Designing a nanobody against an archaeal response regulator

The most distinctive residue of this site was a lysine, held in a loop where greasy side chains and acidic ones met. The target was a response regulator from Archaea, possibly one domain of it; such proteins act as switches in two-component signalling. The binder was a nanobody. Everything here, structures and outcomes alike, was a structure prediction model's opinion of the interface, and none of it was measured at the bench.

Target sequence: MKKIVMVVDDDGEVRKTLVDVLSSFFEVIEASSGEAAVKLFCKHTPHVILMDIAMPGMSGIEATRKIKEKHPRAKVIGLSAYHDTRGQEMLKAGAREVLPKPASLAVLLERIRWHLEHNNNNKRD
Starting nanobody: EVQLQASGGGLVQAGGSLRLSCAASGSFNFILSMAWYRQSPGKERELVAKSGLEGNDYADSVKGRFTISNDAAKNTVDLQMNSLKPEDTAVYYCNAGLLARVDGRSLREDVWGQGTQVTVSS

Predicted starting complex, target first:
């Protein structure tokens, strides 16, 4: 059975690009808002979540905090826009890692695979 | 607006080596692919090497002599050119397929760098 990755981004073209690339490797579910991500997590319990930080309404930080409150082992990778300085808040909300945009899709795939295979938090030293 | 900056060209004797580098900068979400093309006077621009998620592709004329490599942290692609021949003389261009941000929207774009001259003397 393929692992389940959830992609959360309000930008439809970003979501479509990630779904297109990742569906060759994983079962992919998508959410276009933080509110939708929280609801879909409760229903599907994805193995890894790619969570955009900057979204209208519920931010990725708030969504991560809500998910981690109910599911402390949830594996969230934050995606930070080039000019967004909220990466530390995302880590404090419980994300295991924050990757910048722009990022190579190859790097993103490598990090998803790493988190799927390791149950310990990825701490940056 | 996305920019590609190529460097590393020059003059070298046949059998020598050069390393080309290309760096992407600007407003984009993802790099989908990076490639090197070349163009000799009077000829069409041709693919030399391409790096993507499905691995690397090379023109038959350069296989075993050229190696493309990525540094994803720096958004760069390099072309190591060994055993250079006079036939490799050309202007080399880097190319990237990107998911760019334009006016607050994401668009797939194909971006080209300025050429860098490689001249191989016999």
């Amino acid at each position: 059975m393929k692992k389940i990755v959830m992609v959360v981004d309000d930008d439809g073209e970003v979501r479509k690009t990630l779904v297109d690339v990742l569906s060759s490797f994983f079962e992919v579910i998508e959410a276009s808002s933080g509110e939708a991500a929280v609801k879909l997590f409760c229903k599907h319990t994805p193995h890894v979540i790619l969570m955009d930080i900057a979204m209208p309404g519920m931010s990725g930080i708030e969504a991560t905090r809500k998910i981690k409150e109910k599911h402390p082992r949830a594996k969230v990778i934050g995606l930070s826009a080039y000019h967004d300085t909220r990466g530390q808040e995302m880590l404090k909300a419980g994300a295991r890692e924050v990757l910048p945009k722009p990022a190579s899709l190859a790097v993103l795939l490598e990090r998803i695979r790493w988190h799927l295979e390791h149950n310990n938090n990825n701490k940056r030293d | 607006e996305v920019q590609l900056q190529a460097s590393g060209g020059g003059l070298v004797q046949a059998g020598g080596s050069l390393r080309l580098s290309c760096a992407a900068s600007g407003s984009f979400n993802f790099i989908l692919s990076m490639a090197w093309y070349r163009q000799s006077p009077g000829k069409e621009r041709e693919l030399v090497a391409k790096s993507g998620l499905e691995g690397n592709d090379y023109a038959d004329s350069v296989k075993g002599r050229f190696t493309i490599s990525n540094d994803a942290a720096k958004n760069t692609v390099d072309l190591q050119m060994n055993s250079l021949k006079p036939e490799d003389t050309a202007v080399y261009y880097c190319n990237a397929g990107l998911l760019a941000r334009v006016d607050g929207r994401s668009l797939r774009e194909d971006v080209w760098g300025q050429g860098t001259q490689v001249t191989v003397s016999s």

Residues were numbered sequentially along each chain. The lysine was the target's Lys101, followed by Pro102, Ala103 and Ser104. On one side lay a nonpolar helix stretch, Leu105 to Leu109; on the other, a helix offered Val14, Thr17, Leu18 and Val21, with Glu13 and Asp20 among them. Asp11 sat in a nearby loop. In the starting model, the binder's first loop (CDR1) covered the lysine loop, Leu53 in CDR2 met Val21, Leu105 and Ala106, and CDR3 reached the acids. The binder's Arg101 sat uncomfortably near Lys101, positive beside positive.

1. The first variant carried Asn29→Leu, in CDR1. The asparagine had rested against the target's Val14, and its backbone had hydrogen-bonded with the backbone of Ala103. Against the incumbent, here the starting design, the mutation was predicted to leave an essentially unchanged binder, so the incumbent stayed. Leu29 made only glancing contact with Val14, Pro102 and Ala103, and the backbone bond was no longer seen. Perhaps the added greasiness merely offset that loss.

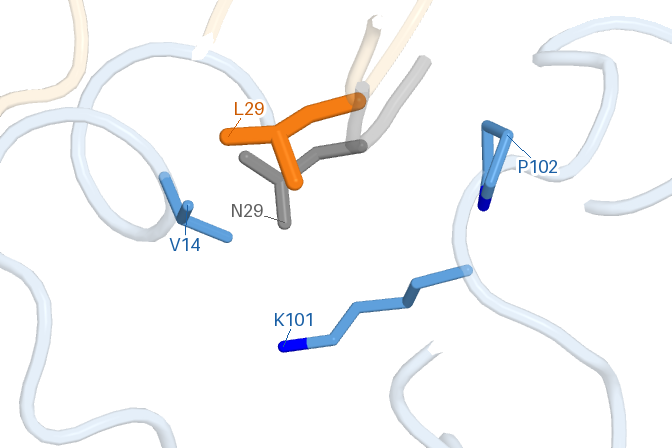
Close-up of Asn29→Leu, with the old side chain in gray, the new one in orange and the target's Val14, Lys101 and Pro102 in blue. Here and below, any dashes link polar atoms that lie close in one sampled model; the text goes by what most predictions agree on, which may be fewer bonds.

2. Next came Gly104→Asp, in CDR3. The glycine had no lasting contact with the target. The mutation left a binder predicted to be about equally good, and the incumbent stayed. Asp104 found no steady partner either, so its new charge probably had little to act on.

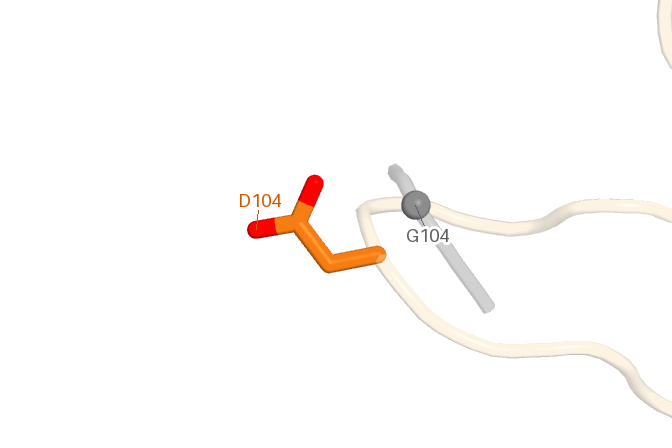
Close-up of Gly104→Asp, where no target residue is close enough to be drawn.

3. The third variant was Leu53→Phe, in CDR2. The leucine had touched the target's Val21, Leu105 and Ala106. Phe53 versus the incumbent: roughly equivalent, by prediction, and not carried forward. The new ring kept only Val21. One nonpolar side chain had replaced another, which may be why so little changed.

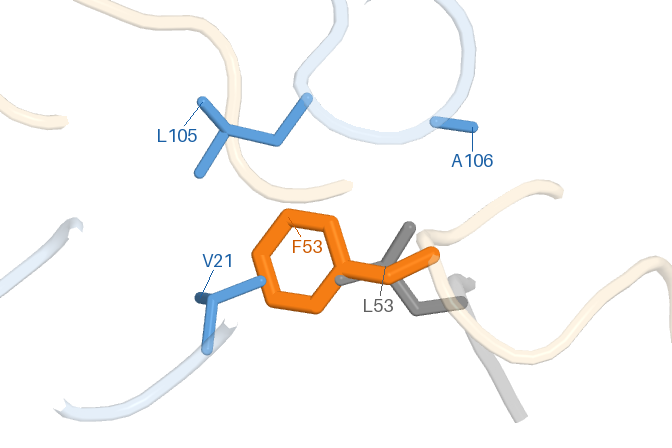
Close-up of Leu53→Phe, with the target's Val21, Leu105 and Ala106.

4. Then Phe30→Tyr, in the middle of CDR1. The phenylalanine had lain against the target's Leu18 and Leu105. Against the incumbent, this mutation was predicted to leave a far better binder, and it became the new incumbent. Tyr30 now met Val14, Lys101, Ala103 and Leu105, and the binder's Glu54 reached Phe25, although Asn29 lost Val14 and Leu99 lost Glu13. A likely reason is that tyrosine kept the aromatic ring while adding a polar hydroxyl, which suits a patch both greasy and charged.

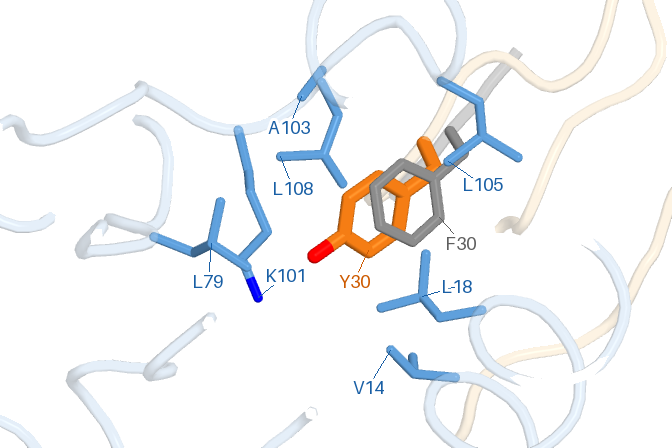
Close-up of Phe30→Tyr, with the target's Val14, Leu18, Leu79, Lys101, Ala103, Leu105 and Leu108.

5. On that background, one variant paired Gly52→Glu in CDR2 with Arg108→Gly in CDR3. Gly52 had just grazed Ala106; Arg108 had lightly touched Glu13 and Thr17. The pair left a far weaker binder, as modelled, and was dropped. The pose shifted. Glu52 still grazed Ala106, but Gly108 touched nothing steadily. Phe28 lost Pro102, Tyr30 exchanged Lys101 for Leu18, and Leu32 lost Thr17; the side chain of Asn75 gained a hydrogen bond to the backbone of Pro102. Losing a positive charge near acidic residues may have hurt, but the two mutations were not separated.

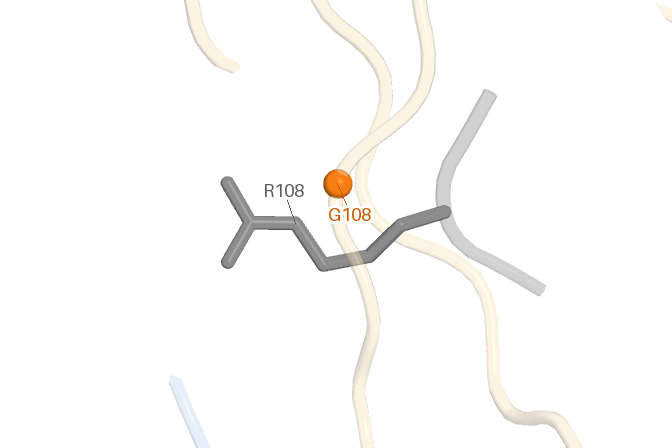
Close-up of Arg108→Gly, with the old binder laid onto the new pose and no target residue close enough to be drawn.

6. Asn29→Leu returned, now with Ile31→Val. Both old residues had used their backbones: Asn29 to bond with Ala103, Ile31 with Ala103 and Leu105. The pair versus the incumbent: stronger, by prediction, and carried forward. Every one of those backbone bonds survived, and Tyr30 added Leu18. Nonpolar side chains may simply have suited this greasy neighbourhood, though the contacts explained little, and the credit could not be divided.

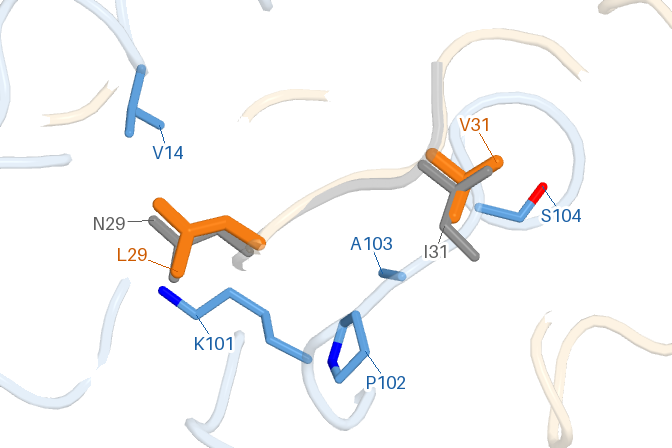
Close-up of Asn29→Leu and Ile31→Val, with the target's Val14, Lys101, Pro102, Ala103 and Ser104.

7. The next variant combined Phe28→Asp, Tyr30→Trp and Arg108→Tyr. Phe28 had covered Pro102; Tyr30 had touched Leu18, Lys101, Ala103 and Leu105; Arg108 had formed salt bridges with Glu13 and Asp20 and both hydrogen-bonded to and rested on Thr17. Against the incumbent, the trio was predicted to leave a far poorer binder, and the incumbent stayed. The model could not place the new side chains reliably. Tyrosine could not replace arginine's charge opposite two acids, which may have contributed, but three mutations were entangled.

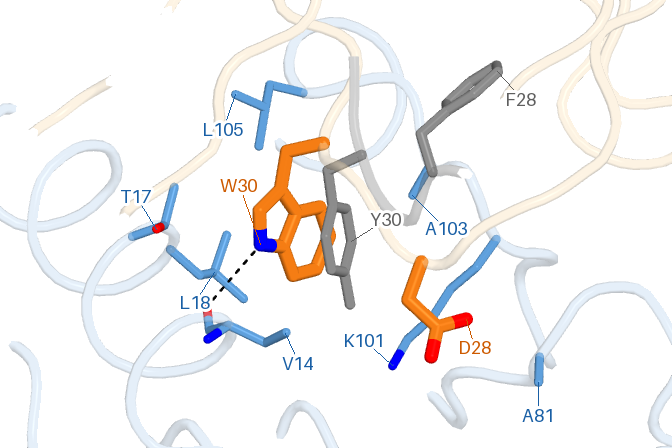
Close-up of Tyr30→Trp and Phe28→Asp, with the target's Val14, Thr17, Leu18, Ala81, Lys101, Ala103 and Leu105.

8. Tyr30→Asp was then tried alone, against the same contacts with Leu18, Lys101, Ala103 and Leu105. It left a far weaker binder in the model's view, and was set aside. The pose was different, and Asp30 held no steady contact. A small, charged side chain probably could not fill in for a ring among nonpolar neighbours, even with Lys101 close by.

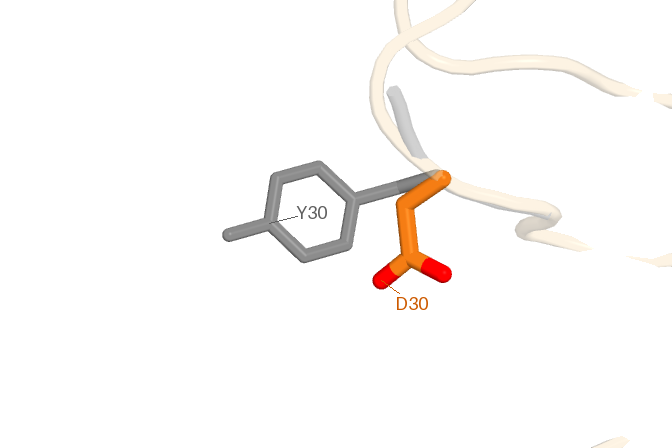
Close-up of Tyr30→Asp, with the old binder laid onto the new pose and no target residue close enough to be drawn.

9. Leu32→Trp came together with Arg108→Tyr. Leu32 had rested on Thr17 and Leu105; Arg108 had its salt bridges with Glu13 and Asp20 and its contacts with Thr17. The pair versus the incumbent: far weaker, by prediction, and not kept. Neither new residue had a trustworthy placement. The missing positive charge is again a plausible cause, as is tryptophan's bulk; nothing here told them apart.

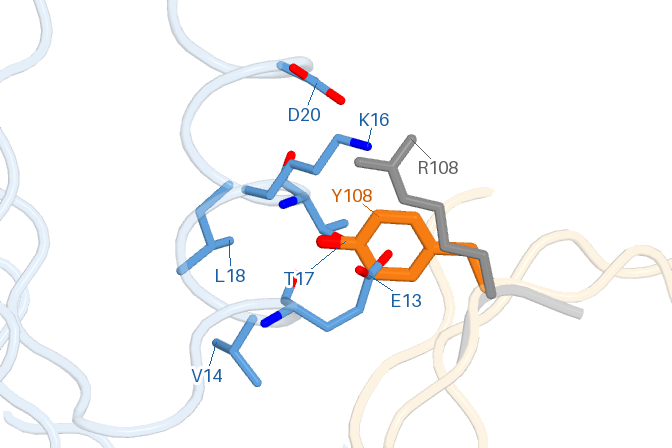
Close-up of Arg108→Tyr, with the variant laid onto the earlier design's pose and the target's Glu13, Val14, Lys16, Thr17, Leu18 and Asp20.

10. Tyr30→Thr was another single mutation at the CDR1 tyrosine, whose contacts were unchanged. Against the incumbent, it was predicted to leave a far poorer binder, so the incumbent remained. No dependable pose emerged for Thr30. Threonine has a hydroxyl but no ring, which suggests the hydroxyl alone was not enough.

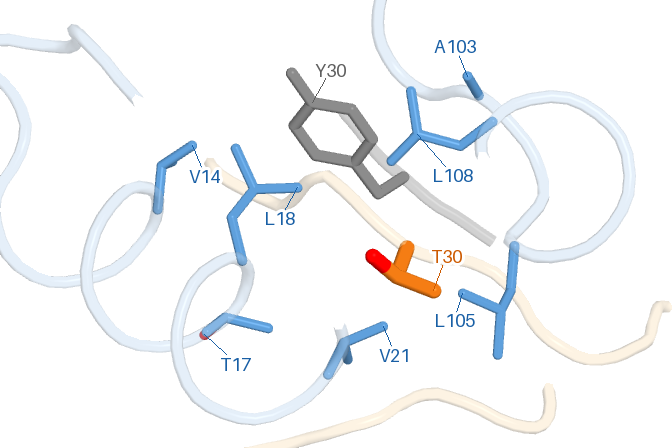
Close-up of Tyr30→Thr, with the target's Val14, Thr17, Leu18, Val21, Ala103, Leu105 and Leu108.

11. Tyr30→Gly was joined by Leu32→Phe. The tyrosine had its four usual partners, and Leu32 had Thr17 and Leu105. The pair left a far weaker binder, according to the prediction, and went no further. The arrangement was again too uncertain to read. Glycine has no side chain to cover the patch, a probable factor, while the effect of Phe32 stayed unknown.

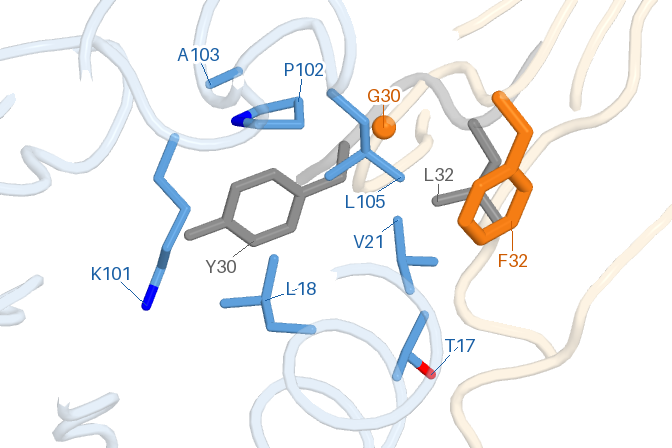
Close-up of Tyr30→Gly and Leu32→Phe, with the target's Thr17, Leu18, Val21, Lys101, Pro102, Ala103 and Leu105.

12. Two histidines followed: Glu54→His in CDR2 and Ser106→His in CDR3. Glu54 had rested on Phe25 and formed a salt bridge with the target's Arg113; Ser106 had hydrogen-bonded to Asp11 and touched Glu13. The pair versus the incumbent: far weaker, as computed, and rejected. His54 kept Phe25 but not the salt bridge. His106 kept its bond to Asp11, touched Asp11 and Val14, and gained a backbone hydrogen bond to Glu13. Ala72 gained Val107, yet the binder's Arg101 lost its salt bridge with Asp11. Two lost charge pairs may have outweighed the gains.

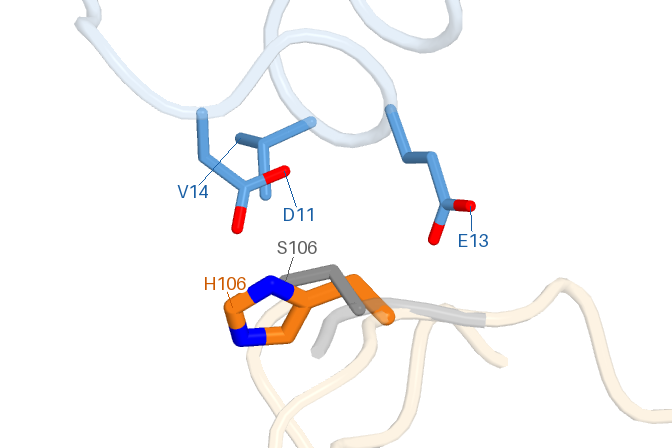
Close-up of Ser106→His, with the target's Asp11, Glu13 and Val14.

13. This variant carried Leu53→Tyr, Gly97→Gln and Glu109→Ala. Leu53 had touched Val21, Phe25, Leu105 and Ala106; the other two, both in CDR3, had no steady contact. Against the incumbent, the trio was predicted to leave a better binder, and it became the new incumbent. Tyr53 kept all four partners, Gln97 and Ala109 still had none, and Leu99 lost Thr17. The contacts did not explain the gain, nor which mutation earned it.

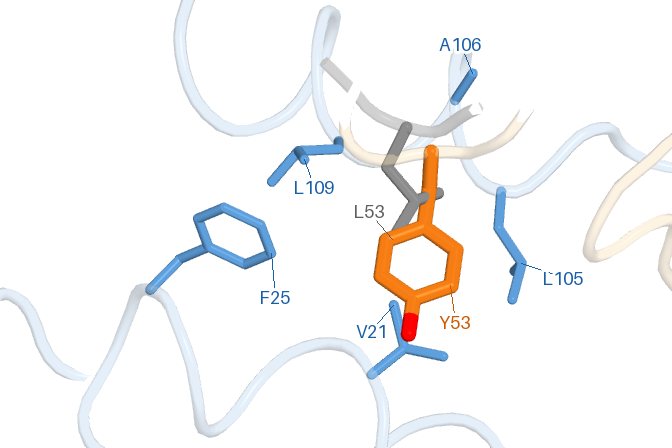
Close-up of Leu53→Tyr, with the target's Val21, Phe25, Leu105, Ala106 and Leu109.

14. Tyr30→Trp came back with Gly52→Arg and Arg108→Asn. Tyr30 had its familiar contacts, Gly52 grazed Ala106, and Arg108 rested on Thr17 and paired with Asp20. The trio left a far weaker binder, by prediction, and was discarded. None of the three could be placed with confidence. Neutral asparagine could not form arginine's salt bridge, one possible reason among several.

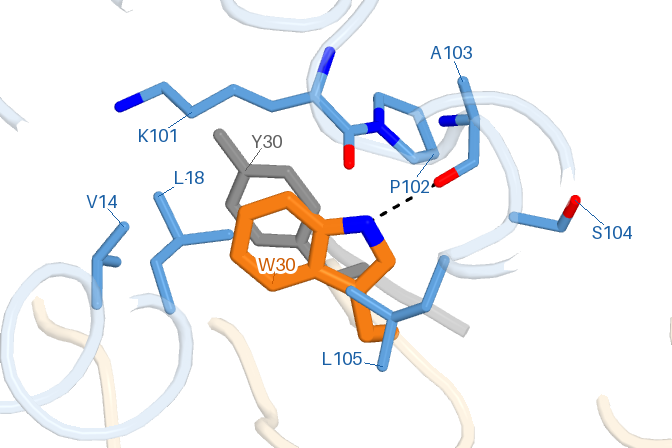
Close-up of Tyr30→Trp, with the target's Val14, Leu18, Lys101, Pro102, Ala103, Ser104 and Leu105.

15. Phe28→Ile was paired with Gly52→Gln. Phe28 had covered Pro102, and Gly52 had grazed Ala106. The pair versus the incumbent: far weaker, by prediction, and not adopted. Yet both new residues kept those contacts, Glu54 gained Leu109 and a salt bridge with Arg113, and Leu99 regained Thr17. The contacts did not account for the drop; the lost aromatic ring is only a candidate.

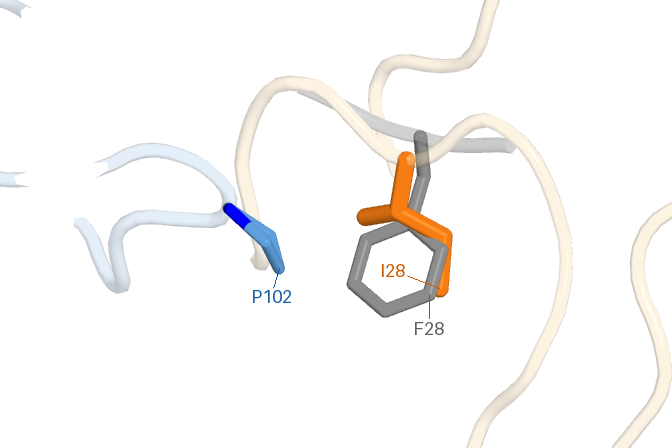
Close-up of Phe28→Ile, with the target's Pro102.

16. Tyr30→Met, alone, tested a long, greasy side chain in place of the tyrosine and its four contacts. Against the incumbent, it was predicted to leave a far poorer binder, and the incumbent stood. Met30 touched Val14, Thr17, Leu18, Ala103 and Leu105, but not Lys101. Leu29 gained Val14 and lost its backbone bond with Ala103; Ala72 gained Val107; Leu32 lost Thr17, and Tyr53 lost Ala106. Greasy contact alone apparently did not replace a polar-tipped ring.

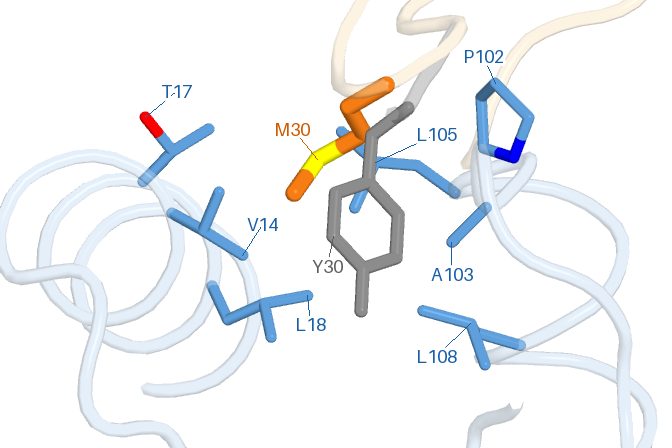
Close-up of Tyr30→Met, with the target's Val14, Thr17, Leu18, Pro102, Ala103, Leu105 and Leu108.

17. Leu29→Trp was joined by Arg101→Tyr. Leu29 had its backbone bond with Ala103, and the binder's Arg101 its salt bridge with Asp11. The pair left a far weaker binder, in the model's estimate, and was not carried forward. Trp29 kept the backbone bond and touched Val14, Ala81 and Lys101, and Leu99 gained Thr17, but Tyr101 held nothing steadily. The lost salt bridge is the likelier culprit, though unproven.

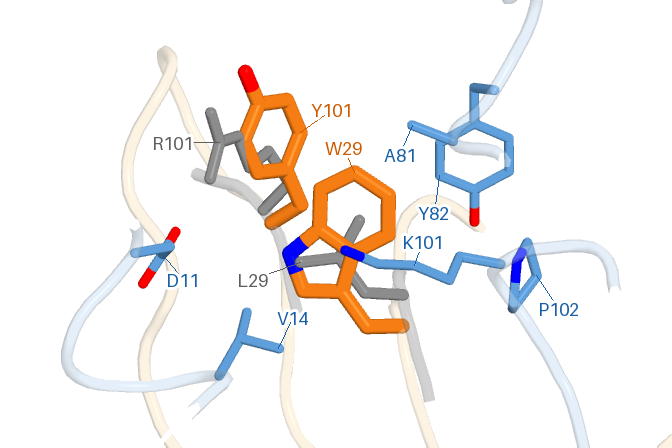
Close-up of Leu29→Trp and Arg101→Tyr, with the target's Asp11, Val14, Ala81, Tyr82, Lys101 and Pro102.

The best design overall was the variant with Tyr53, Gln97 and Ala109, built on Leu29, Tyr30 and Val31. It was predicted to be far better than the start.

Final nanobody: EVQLQASGGGLVQAGGSLRLSCAASGSFLYVLSMAWYRQSPGKERELVAKSGYEGNDYADSVKGRFTISNDAAKNTVDLQMNSLKPEDTAVYYCNAQLLARVDGRSLRADVWGQGTQVTVSS

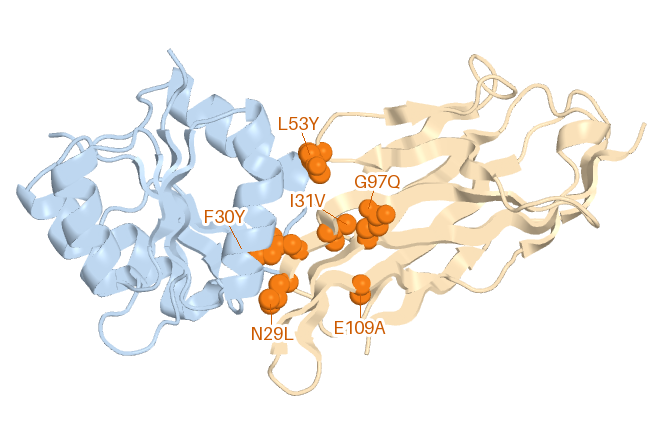
The whole final complex, with the target in pale blue, the binder in pale orange and the side chains that differ from the start as orange spheres.

What did this target want? The predictions favored, above all, tyrosine at position 30, against Leu18, Lys101, Ala103 and Leu105. Phenylalanine was far poorer there in the starting design, and aspartate, threonine and methionine each failed alone; glycine and tryptophan appeared only in losing combinations. Around it, the model favored nonpolar residues at 29 and 31 whose backbones bonded to the lysine loop, with phenylalanine at 28 and leucine at 32, though changes at those last two were never isolated. Position 53 accepted leucine, phenylalanine or tyrosine against the greasy helix. Toward the acids, the predictions favored arginine at 101 for Asp11 and at 108 for Asp20; every variant that neutralized either one fell far behind, always with other mutations present. Glu54 and Ser106 were best left alone, since their joint change to histidine fared badly. Glycine 52 also looked safest untouched, with the same caveat. The advice, then, was to keep a polar-tipped ring over the lysine loop and positive charge facing the acids, and to avoid small or charged substitutes at position 30.